A Nanobody Against a Lipocalin-Like Domain: Following the Interface Through Successive Mutations

The target is a lipocalin-like domain-containing protein from Bacillales; the sequence used may be one domain of a longer protein. Lipocalin folds are typically built around a barrel of beta strands. The binder is a nanobody, a single antibody domain that usually meets its target through three variable loops. Every structure and every binding effect described here is computed, not measured in a laboratory.

The target sequence is: MSNLKEQLIGTWALVNYQDEDENGNIFYPLGKDATGFIMYNPDGYMSAQLMQQGRSAYVSGDLHTGTKDEMAEAAHGYVAYSGKYELDEENSTVYHTMEVSMNPT

The starting nanobody sequence is: DVQLVESGGGSVQAGGSLRLSCAASGRGHLLLRAAWFRQAPGKEREFVVAILTNSGSASYADSVKGRFTISVDNAKDTVYLQMNSLKPEDTAVYYCAARALSLDFLKIKEYWGLGTQVTVSS

A model of the two together, with the target as the first chain:
Amino acid sequence: MSNLKEQLIGTWALVNYQDEDENGNIFYPLGKDATGFIMYNPDGYMSAQLMQQGRSAYVSGDLHTGTKDEMAEAAHGYVAYSGKYELDEENSTVYHTMEVSMNPT
Amino acid sequence: DVQLVESGGGSVQAGGSLRLSCAASGRGHLLLRAAWFRQAPGKEREFVVAILTNSGSASYADSVKGRFTISVDNAKDTVYLQMNSLKPEDTAVYYCAARALSLDFLKIKEYWGLGTQVTVSS
């Protein structure tokens, strides 16, 4: 029987990303068609990239050359971070450390 | 929270086939492991099959090996049980169970469906 960490290891494709506010209302932080990947490696690192579909492309076609508004829209619809993770098997809880992140917190 | 809803149960004659589905929904989650259990009237719930969703590795009860096949469609967040060569002994309520990681609080929990009836007549 595989341990809990072994069941977590791999690349996971996001099907949807639904959450609940404090009043019990369902909302979708990245829209109903959000897509992305979450990866858990055996070496103790994870990476997540989650995106809203349909974000506008930069007119320039160059990833470094967006207008202020284009960059704001791109960032609003995206969550990305990587770092170490730990699995607390006693409490069935995973902890992420955001060592690098697009999303300043 | 995560909810599991089974479907596909019904009545068939011995030798027939049925395909059960278990759709997961609710808060964002990763399905780590899925399983089917069954309970016939007057008997204890028994293990049927389980699958690790990351590897596809499956483990079957001896009574169903070669007749039942579990699969997962991760794109639809749905677990299937294909039941072939059904026997009257397979008559039971079939329950879907899953181990899932919630993405908001990163908790791993076990979830159960309410069951779907399978009846195999001789």

Residues in both proteins are numbered sequentially along the chains shown, not by an antibody scheme.

The site combines a short helical stretch around target Leu4, Gln7 and Leu8 with neighboring strands. Its surface is mixed: Trp12, Val15, Ile38 and Val94 offer hydrophobic area, while Asp19 and Glu20 carry negative charge. In the starting model, the binder's first loop places Arg27 in a salt bridge with both acids and rests Leu30 and Leu32 on Trp12. In the second loop, Asn54 hydrogen-bonds to the target backbone. The third loop packs Leu101, Leu103, Leu106 and Ile108 against the strands and helix. Each design below is compared with the incumbent, the best design so far, which at first is this starting nanobody.

The first design has glutamate in place of Leu106, in the third loop. Leu106 packs on target Val94 and His96 and shares a backbone-to-backbone hydrogen bond with Val94. The mutation is predicted to weaken binding, and the incumbent stays. Glu106 keeps the backbone bond but loses the packing, and Asn54 also loses two of its hydrogen bonds, those to Glu6 and Gln7. A likely reason is that a charged side chain is a poor substitute for leucine beside a valine.

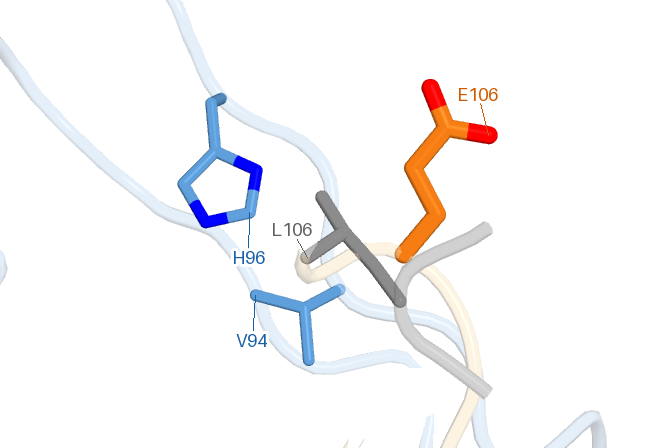
Glutamate in place of Leu106, with the old side chain in gray, the new one in orange, and target residues Val94 and His96 in blue. Throughout, dashed lines are the polar contacts of just the one model drawn; the discussion ignores those that don't recur across predictions.

The next design puts serine in place of Asn54, in the second loop. The Asn54 side chain hydrogen-bonds to the backbone of target Glu6, Gln7 and Ile9, and it also packs on Trp12. With serine, the design is expected to be a weaker binder, so the starting nanobody remains the incumbent. Ser54 still packs on Trp12, but all three hydrogen bonds are gone. Serine is polar too, but shorter, and probably cannot replace asparagine's reach here.

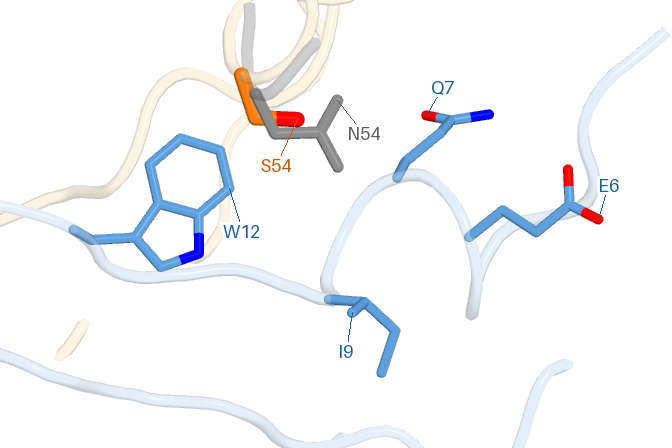
Serine in place of Asn54, shown with target residues Glu6, Gln7, Ile9 and Trp12.

Two mutations come together in the third loop: serine in place of Asp104 and leucine in place of Ile108. Asp104 lies near target Asp19, a pairing of like charges. Ile108 packs on Leu4 and Ser92 and shares a backbone-to-backbone hydrogen bond with Ser92. The pair is far inferior by the score, and the incumbent is unchanged. The model does not settle on a reliable placement for this variant, so there are no dependable contacts to explain the loss, and neither mutation can be singled out.

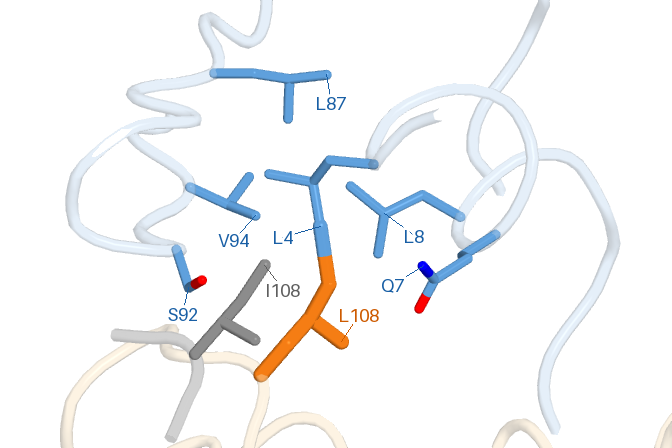
Leucine in place of Ile108, with target residues Leu4, Gln7, Leu8, Leu87, Ser92 and Val94.

Tyrosine in place of Leu32 changes the first loop, where the leucine packs on target Trp12. Predicted binding is sharply reduced, and the incumbent is kept. Again no trustworthy bound arrangement emerges, so the new contacts are unknown. The larger side chain, with its polar hydroxyl, may simply not suit the space leucine fills.

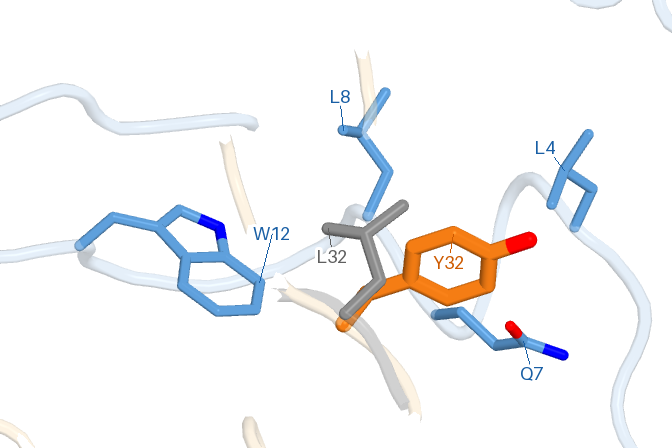
Tyrosine in place of Leu32, laid onto the earlier design's pose, with target residues Leu4, Gln7, Leu8 and Trp12.

Also in the first loop, valine in place of Gly28 alters a residue whose backbone hydrogen-bonds with the backbone of target Gln18. This mutation is predicted to destabilize the complex, and it is not carried forward. Val28 packs on Val15, and neighboring Gly26 and His29 gain hydrogen bonds, but the bond from position 28 to Gln18 disappears. In the second loop, Leu52 no longer packs on Gln7, and Asn54 loses its bonds to Glu6 and Gln7. The added contacts probably do not repay those losses.

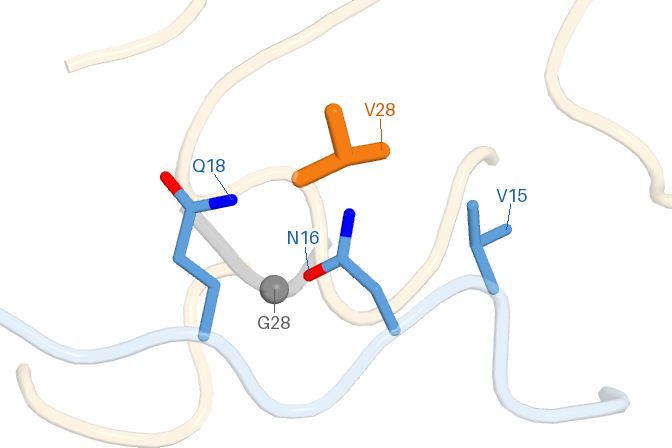
Valine in place of Gly28, near target residues Val15, Asn16 and Gln18.

The following design combines isoleucine in place of Leu31 with tyrosine in place of Leu106. Leu31 makes only slight contact with target Trp12, whereas Leu106 packs on Val94 and His96 and bonds to the Val94 backbone through its own. Together the mutations are predicted to strengthen binding, and this design becomes the incumbent. Tyr106 keeps every contact of the leucine and adds a hydrogen bond to Tyr81; Ile31 still makes only slight contact. Tyrosine's mix of aromatic ring and polar hydroxyl plausibly suits this spot, although the pair was not tested separately.

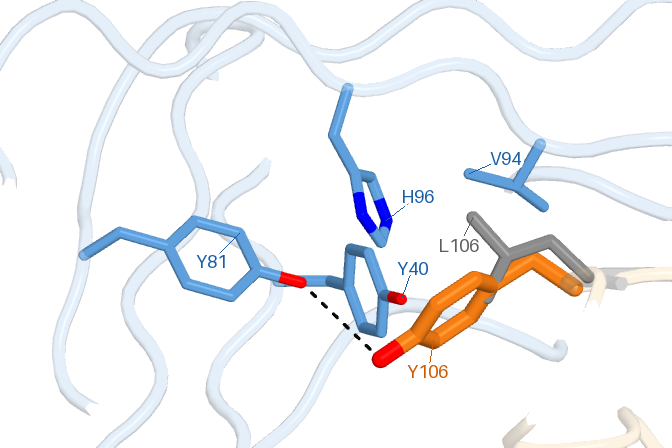
Tyrosine in place of Leu106, with target residues Tyr40, Tyr81, Val94 and His96.

Leucine in place of Ile108 now appears alone, on the new incumbent. The isoleucine still packs on target Leu4 and Ser92 and shares its backbone bond with Ser92. This design is expected to be a much weaker binder, and the incumbent holds. Yet Leu108 retains all of those contacts. Elsewhere, Gly28 loses its backbone bond to Gln18 and Thr53 its packing on Trp12, while Lys107 gains packing on Thr93. These modest changes do not fully explain so large a drop.

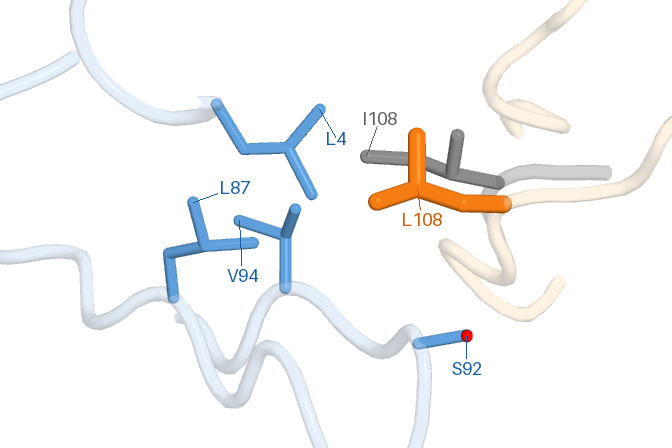
Leucine in place of Ile108, with target residues Leu4, Leu87, Ser92 and Val94.

The same leucine in place of Ile108 returns with two companions: phenylalanine in place of His29 and valine in place of Asn54. His29 sits close to target Asn16 with little real contact, Asn54 hydrogen-bonds to the backbone of Glu6, Gln7 and Ile9, and Ile108 has the contacts just described. The trio is superior by the score and becomes the incumbent. The binder shifts on the target. Phe29 packs on Val15 and forms backbone bonds with Val15 and Asn16; Val54 packs on Thr11, Ala13 and Phe37; and Leu108 reaches Leu4, Gln7, Leu8 and Trp12 while keeping its bond to Ser92. Arg27 gives up its salt bridge with Asp19 but gains backbone bonds to Asn16 and Gln18. The nonpolar side chains appear to suit this new placement, but the credit belongs to the combination.

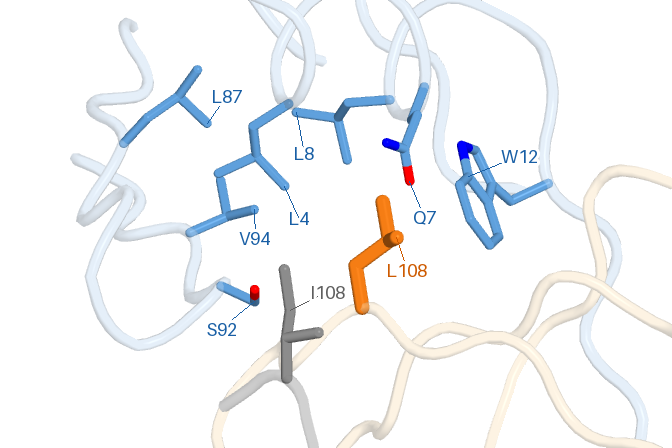
Leucine in place of Ile108, with target residues Leu4, Gln7, Leu8, Trp12, Leu87, Ser92 and Val94.

Next, tyrosine in place of Leu32 is joined by glycine in place of Leu108. In the shifted pose, Leu32 packs on target Gly10, Thr11 and Trp12, and Leu108 on Leu4, Gln7, Leu8 and Trp12. The double mutant is predicted to destabilize the complex severely, so the incumbent remains. No dependable pose is found. Glycine has no side chain with which to replace leucine's packing, which may contribute, but the two effects cannot be separated.

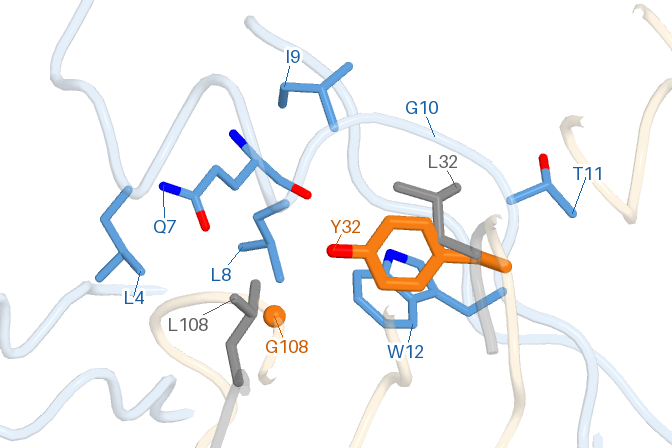
Tyrosine in place of Leu32 and glycine in place of Leu108, laid onto the earlier design's pose, with target residues Leu4, Gln7, Leu8, Ile9, Gly10, Thr11 and Trp12.

Phenylalanine in place of Val54 tests a larger hydrophobic side chain where valine packs on target Thr11, Ala13 and Phe37. Predicted binding falls steeply, and the incumbent stands. The binder moves, leaving Phe54 against Thr93 and Tyr95 instead. Arg27 loses its salt bridge with Glu20, and Arg99 its hydrogen bond to the Gln7 backbone. The likely problem is size: the ring seems too bulky for valine's place.

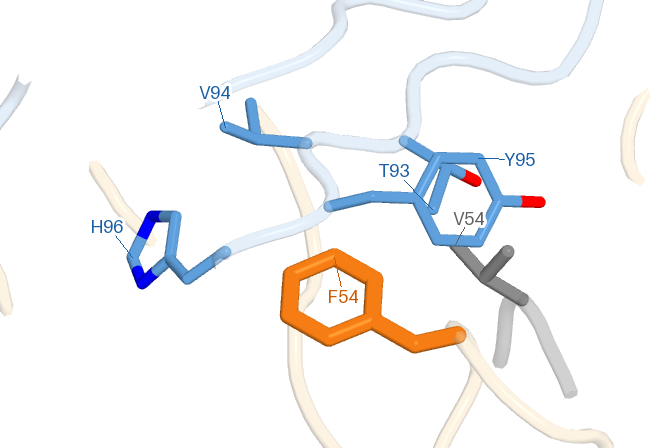
Phenylalanine in place of Val54, with the old binder laid onto the new pose and target residues Thr93, Val94, Tyr95 and His96.

Beside it in the second loop, arginine takes the place of Thr53, which lies near target Ala13 but scarcely contacts it. This single mutation is predicted to stabilize the complex, and its design is the new incumbent. Arg53 packs on Ala13. The longer side chain probably offers more surface for contact; no salt bridge appears, so its charge has no visible role.

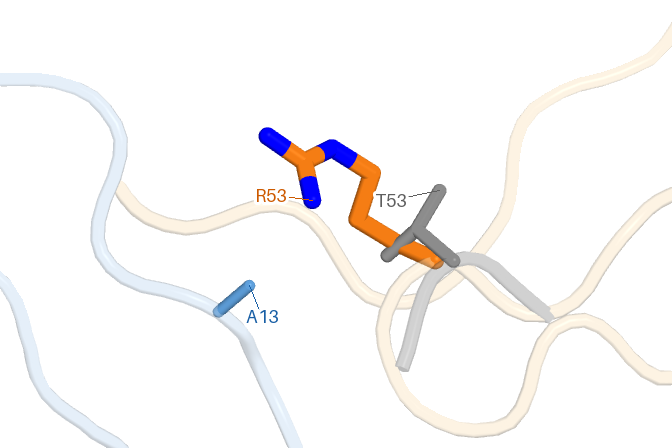
Arginine in place of Thr53, beside target residue Ala13.

In the first loop, tyrosine in place of Leu30 alters a side chain that packs on target Trp12, Ala13, Leu14 and Ile38. The design is far inferior by the score and is set aside. Tyr30 touches the same four residues, while Leu103 loses packing on Leu14 and Leu108 on Leu8. The tyrosine's size or its polar hydroxyl may disturb this hydrophobic cluster, though the contacts account for only part of the loss.

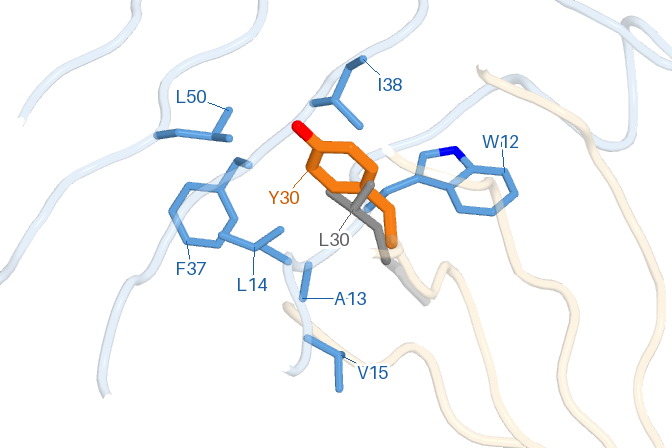
Tyrosine in place of Leu30, with target residues Trp12, Ala13, Leu14, Val15, Phe37, Ile38 and Leu50.

Three mutations follow together: histidine in place of Val54, tryptophan in place of Arg99 and asparagine in place of Leu108. Val54 packs on target Thr11, Ala13 and Phe37; Arg99 packs on Gln7 and Trp12 and hydrogen-bonds to the Gln7 backbone; Leu108 packs around the helix. The trio is expected to be a much weaker binder, and the incumbent is retained. The pose shifts: His54 packs on Thr11 and Trp12, Trp99 on Leu4 and Ser92, and Asn108 on Val94. Polar asparagine is probably a poor match for leucine's hydrophobic surroundings, but no single mutation can be blamed.

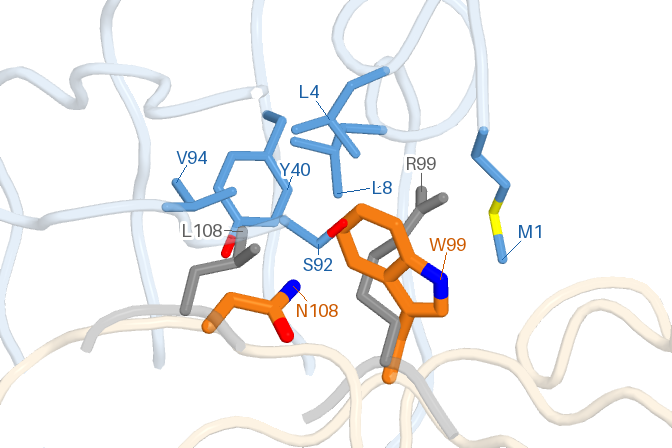
Asparagine in place of Leu108 and tryptophan in place of Arg99, with the old binder laid onto the new pose and target residues Met1, Leu4, Leu8, Tyr40, Ser92 and Val94.

Another design adds positive charge twice, with arginine in place of Gly28 and lysine in place of Ala100. Gly28 lies close to target Asn16 and Tyr17, and Ala100 close to Trp12, both with little contact. Predicted binding is greatly reduced, leaving the incumbent in place. Arg28 does form a salt bridge with Asp19, but the binder shifts, Arg27 loses its own with Glu20, and Lys100 finds no lasting partner. The new charge pairing apparently fails to offset what the shift costs.

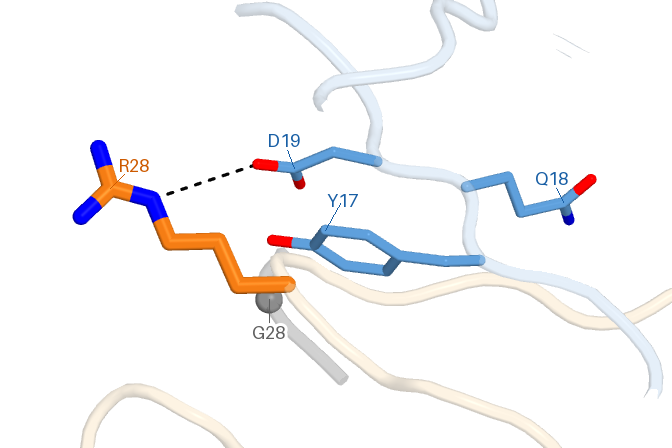
Arginine in place of Gly28, with the old binder laid onto the new pose and target residues Tyr17, Gln18 and Asp19.

Serine in place of Phe29 is then paired with isoleucine in place of Leu32. Phe29 packs on target Val15 and Asn16 and bonds to both through its backbone; Leu32 packs on Gly10, Thr11 and Trp12. The pair is predicted to weaken binding severely, and it is not kept. Ser29 retains only the bond to Val15, Ile32 loses contact with Thr11, and Arg27 trades its backbone bonds for a salt bridge with Asp19. Small, polar serine cannot supply phenylalanine's packing, a plausible part of the loss.

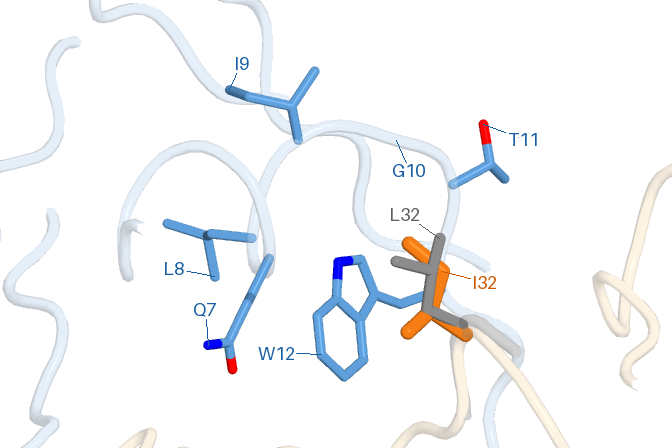
Isoleucine in place of Leu32, with target residues Gln7, Leu8, Ile9, Gly10, Thr11 and Trp12.

A further triple mutant has isoleucine in place of Phe29, tryptophan in place of Ile31 and threonine in place of Tyr106. Besides the contacts of Phe29, it alters Ile31, which packs on target Val15 and bonds with the Ala13 backbone, and Tyr106, which packs on Val94 and His96. This design is far inferior by the score, and the incumbent survives. After a shift in pose, Ile29 and Trp31 make only slight contacts, and Thr106 keeps just a backbone bond, now to His96. Losing both aromatic side chains may reduce the packing, but the three effects remain entangled.

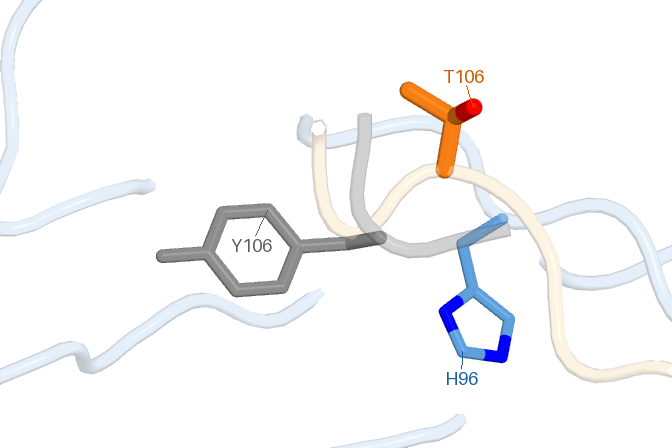
Threonine in place of Tyr106, with the old binder laid onto the new pose and target residue His96.

Glutamate in place of Arg27, histidine in place of Leu32 and leucine in place of Val54 form the next combination. Arg27 makes a salt bridge with target Glu20 as well as backbone bonds to Asn16 and Gln18; Leu32 and Val54 pack as before. Predicted binding is reduced, and the incumbent is not replaced. Glu27 keeps the backbone bonds but not the salt bridge, His32 adds a hydrogen bond to the Thr11 backbone, and Leu54 matches valine's contacts. Arg99 loses its bond to Gln7. Reversing the charge near Glu20 is a likely contributor, though not an isolated one.

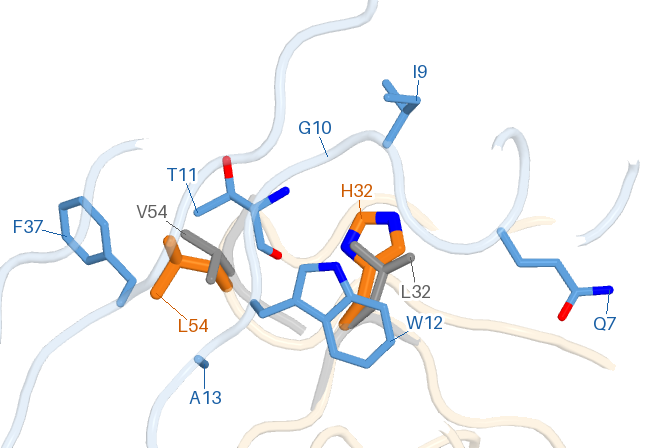
Histidine in place of Leu32 and leucine in place of Val54, with target residues Gln7, Ile9, Gly10, Thr11, Trp12, Ala13 and Phe37.

The best design overall is therefore the one that gained Arg53. It differs from the starting nanobody by Phe29, Ile31, Arg53, Val54, Tyr106 and Leu108, and it is predicted to bind far more strongly.

The final nanobody sequence is: DVQLVESGGGSVQAGGSLRLSCAASGRGFLILRAAWFRQAPGKEREFVVAILRVSGSASYADSVKGRFTISVDNAKDTVYLQMNSLKPEDTAVYYCAARALSLDFYKLKEYWGLGTQVTVSS

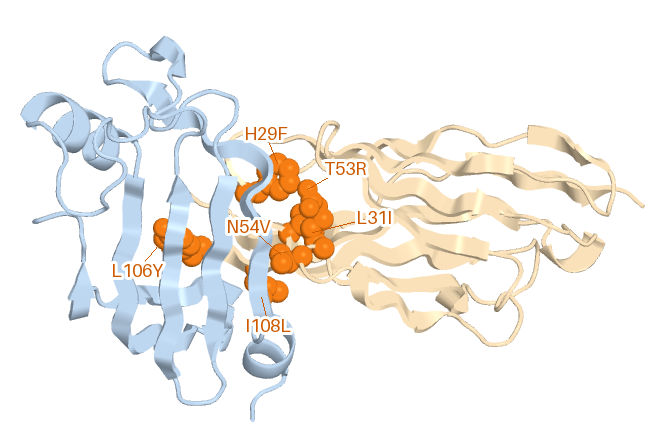
The whole final complex, with the target in pale blue, the binder in pale orange, and the side chains that differ from the start as orange spheres.

Taken together, the predictions favor a binder that lays a hydrophobic first loop along the target's Gly10 to Gln18 strand. Leucine is favored at positions 30 and 32, where tyrosine alone is costly; Phe29 and Ile31 also belong to the best combination. Gly28 is best left alone, since valine there weakens predicted binding and arginine fares badly in a pair. Arg27 suits the acidic edge near Glu20. In the second loop, Arg53 helps by itself, and compact Val54 suits the shifted pose, where phenylalanine does not. In the third loop, Tyr106 combines packing with a polar contact, while glutamate is a poor replacement for leucine there. Position 108 depends on context: leucine is harmful alone in the earlier pose yet part of the improved combination that shifts it. Arg99 is worth keeping for its contacts with Gln7 and Trp12, though its replacement was tried only in company. What to avoid, then, is bulk where a small side chain fits, polarity or charge in place of hydrophobic packing, and any gain in contacts that costs the binder its established pose.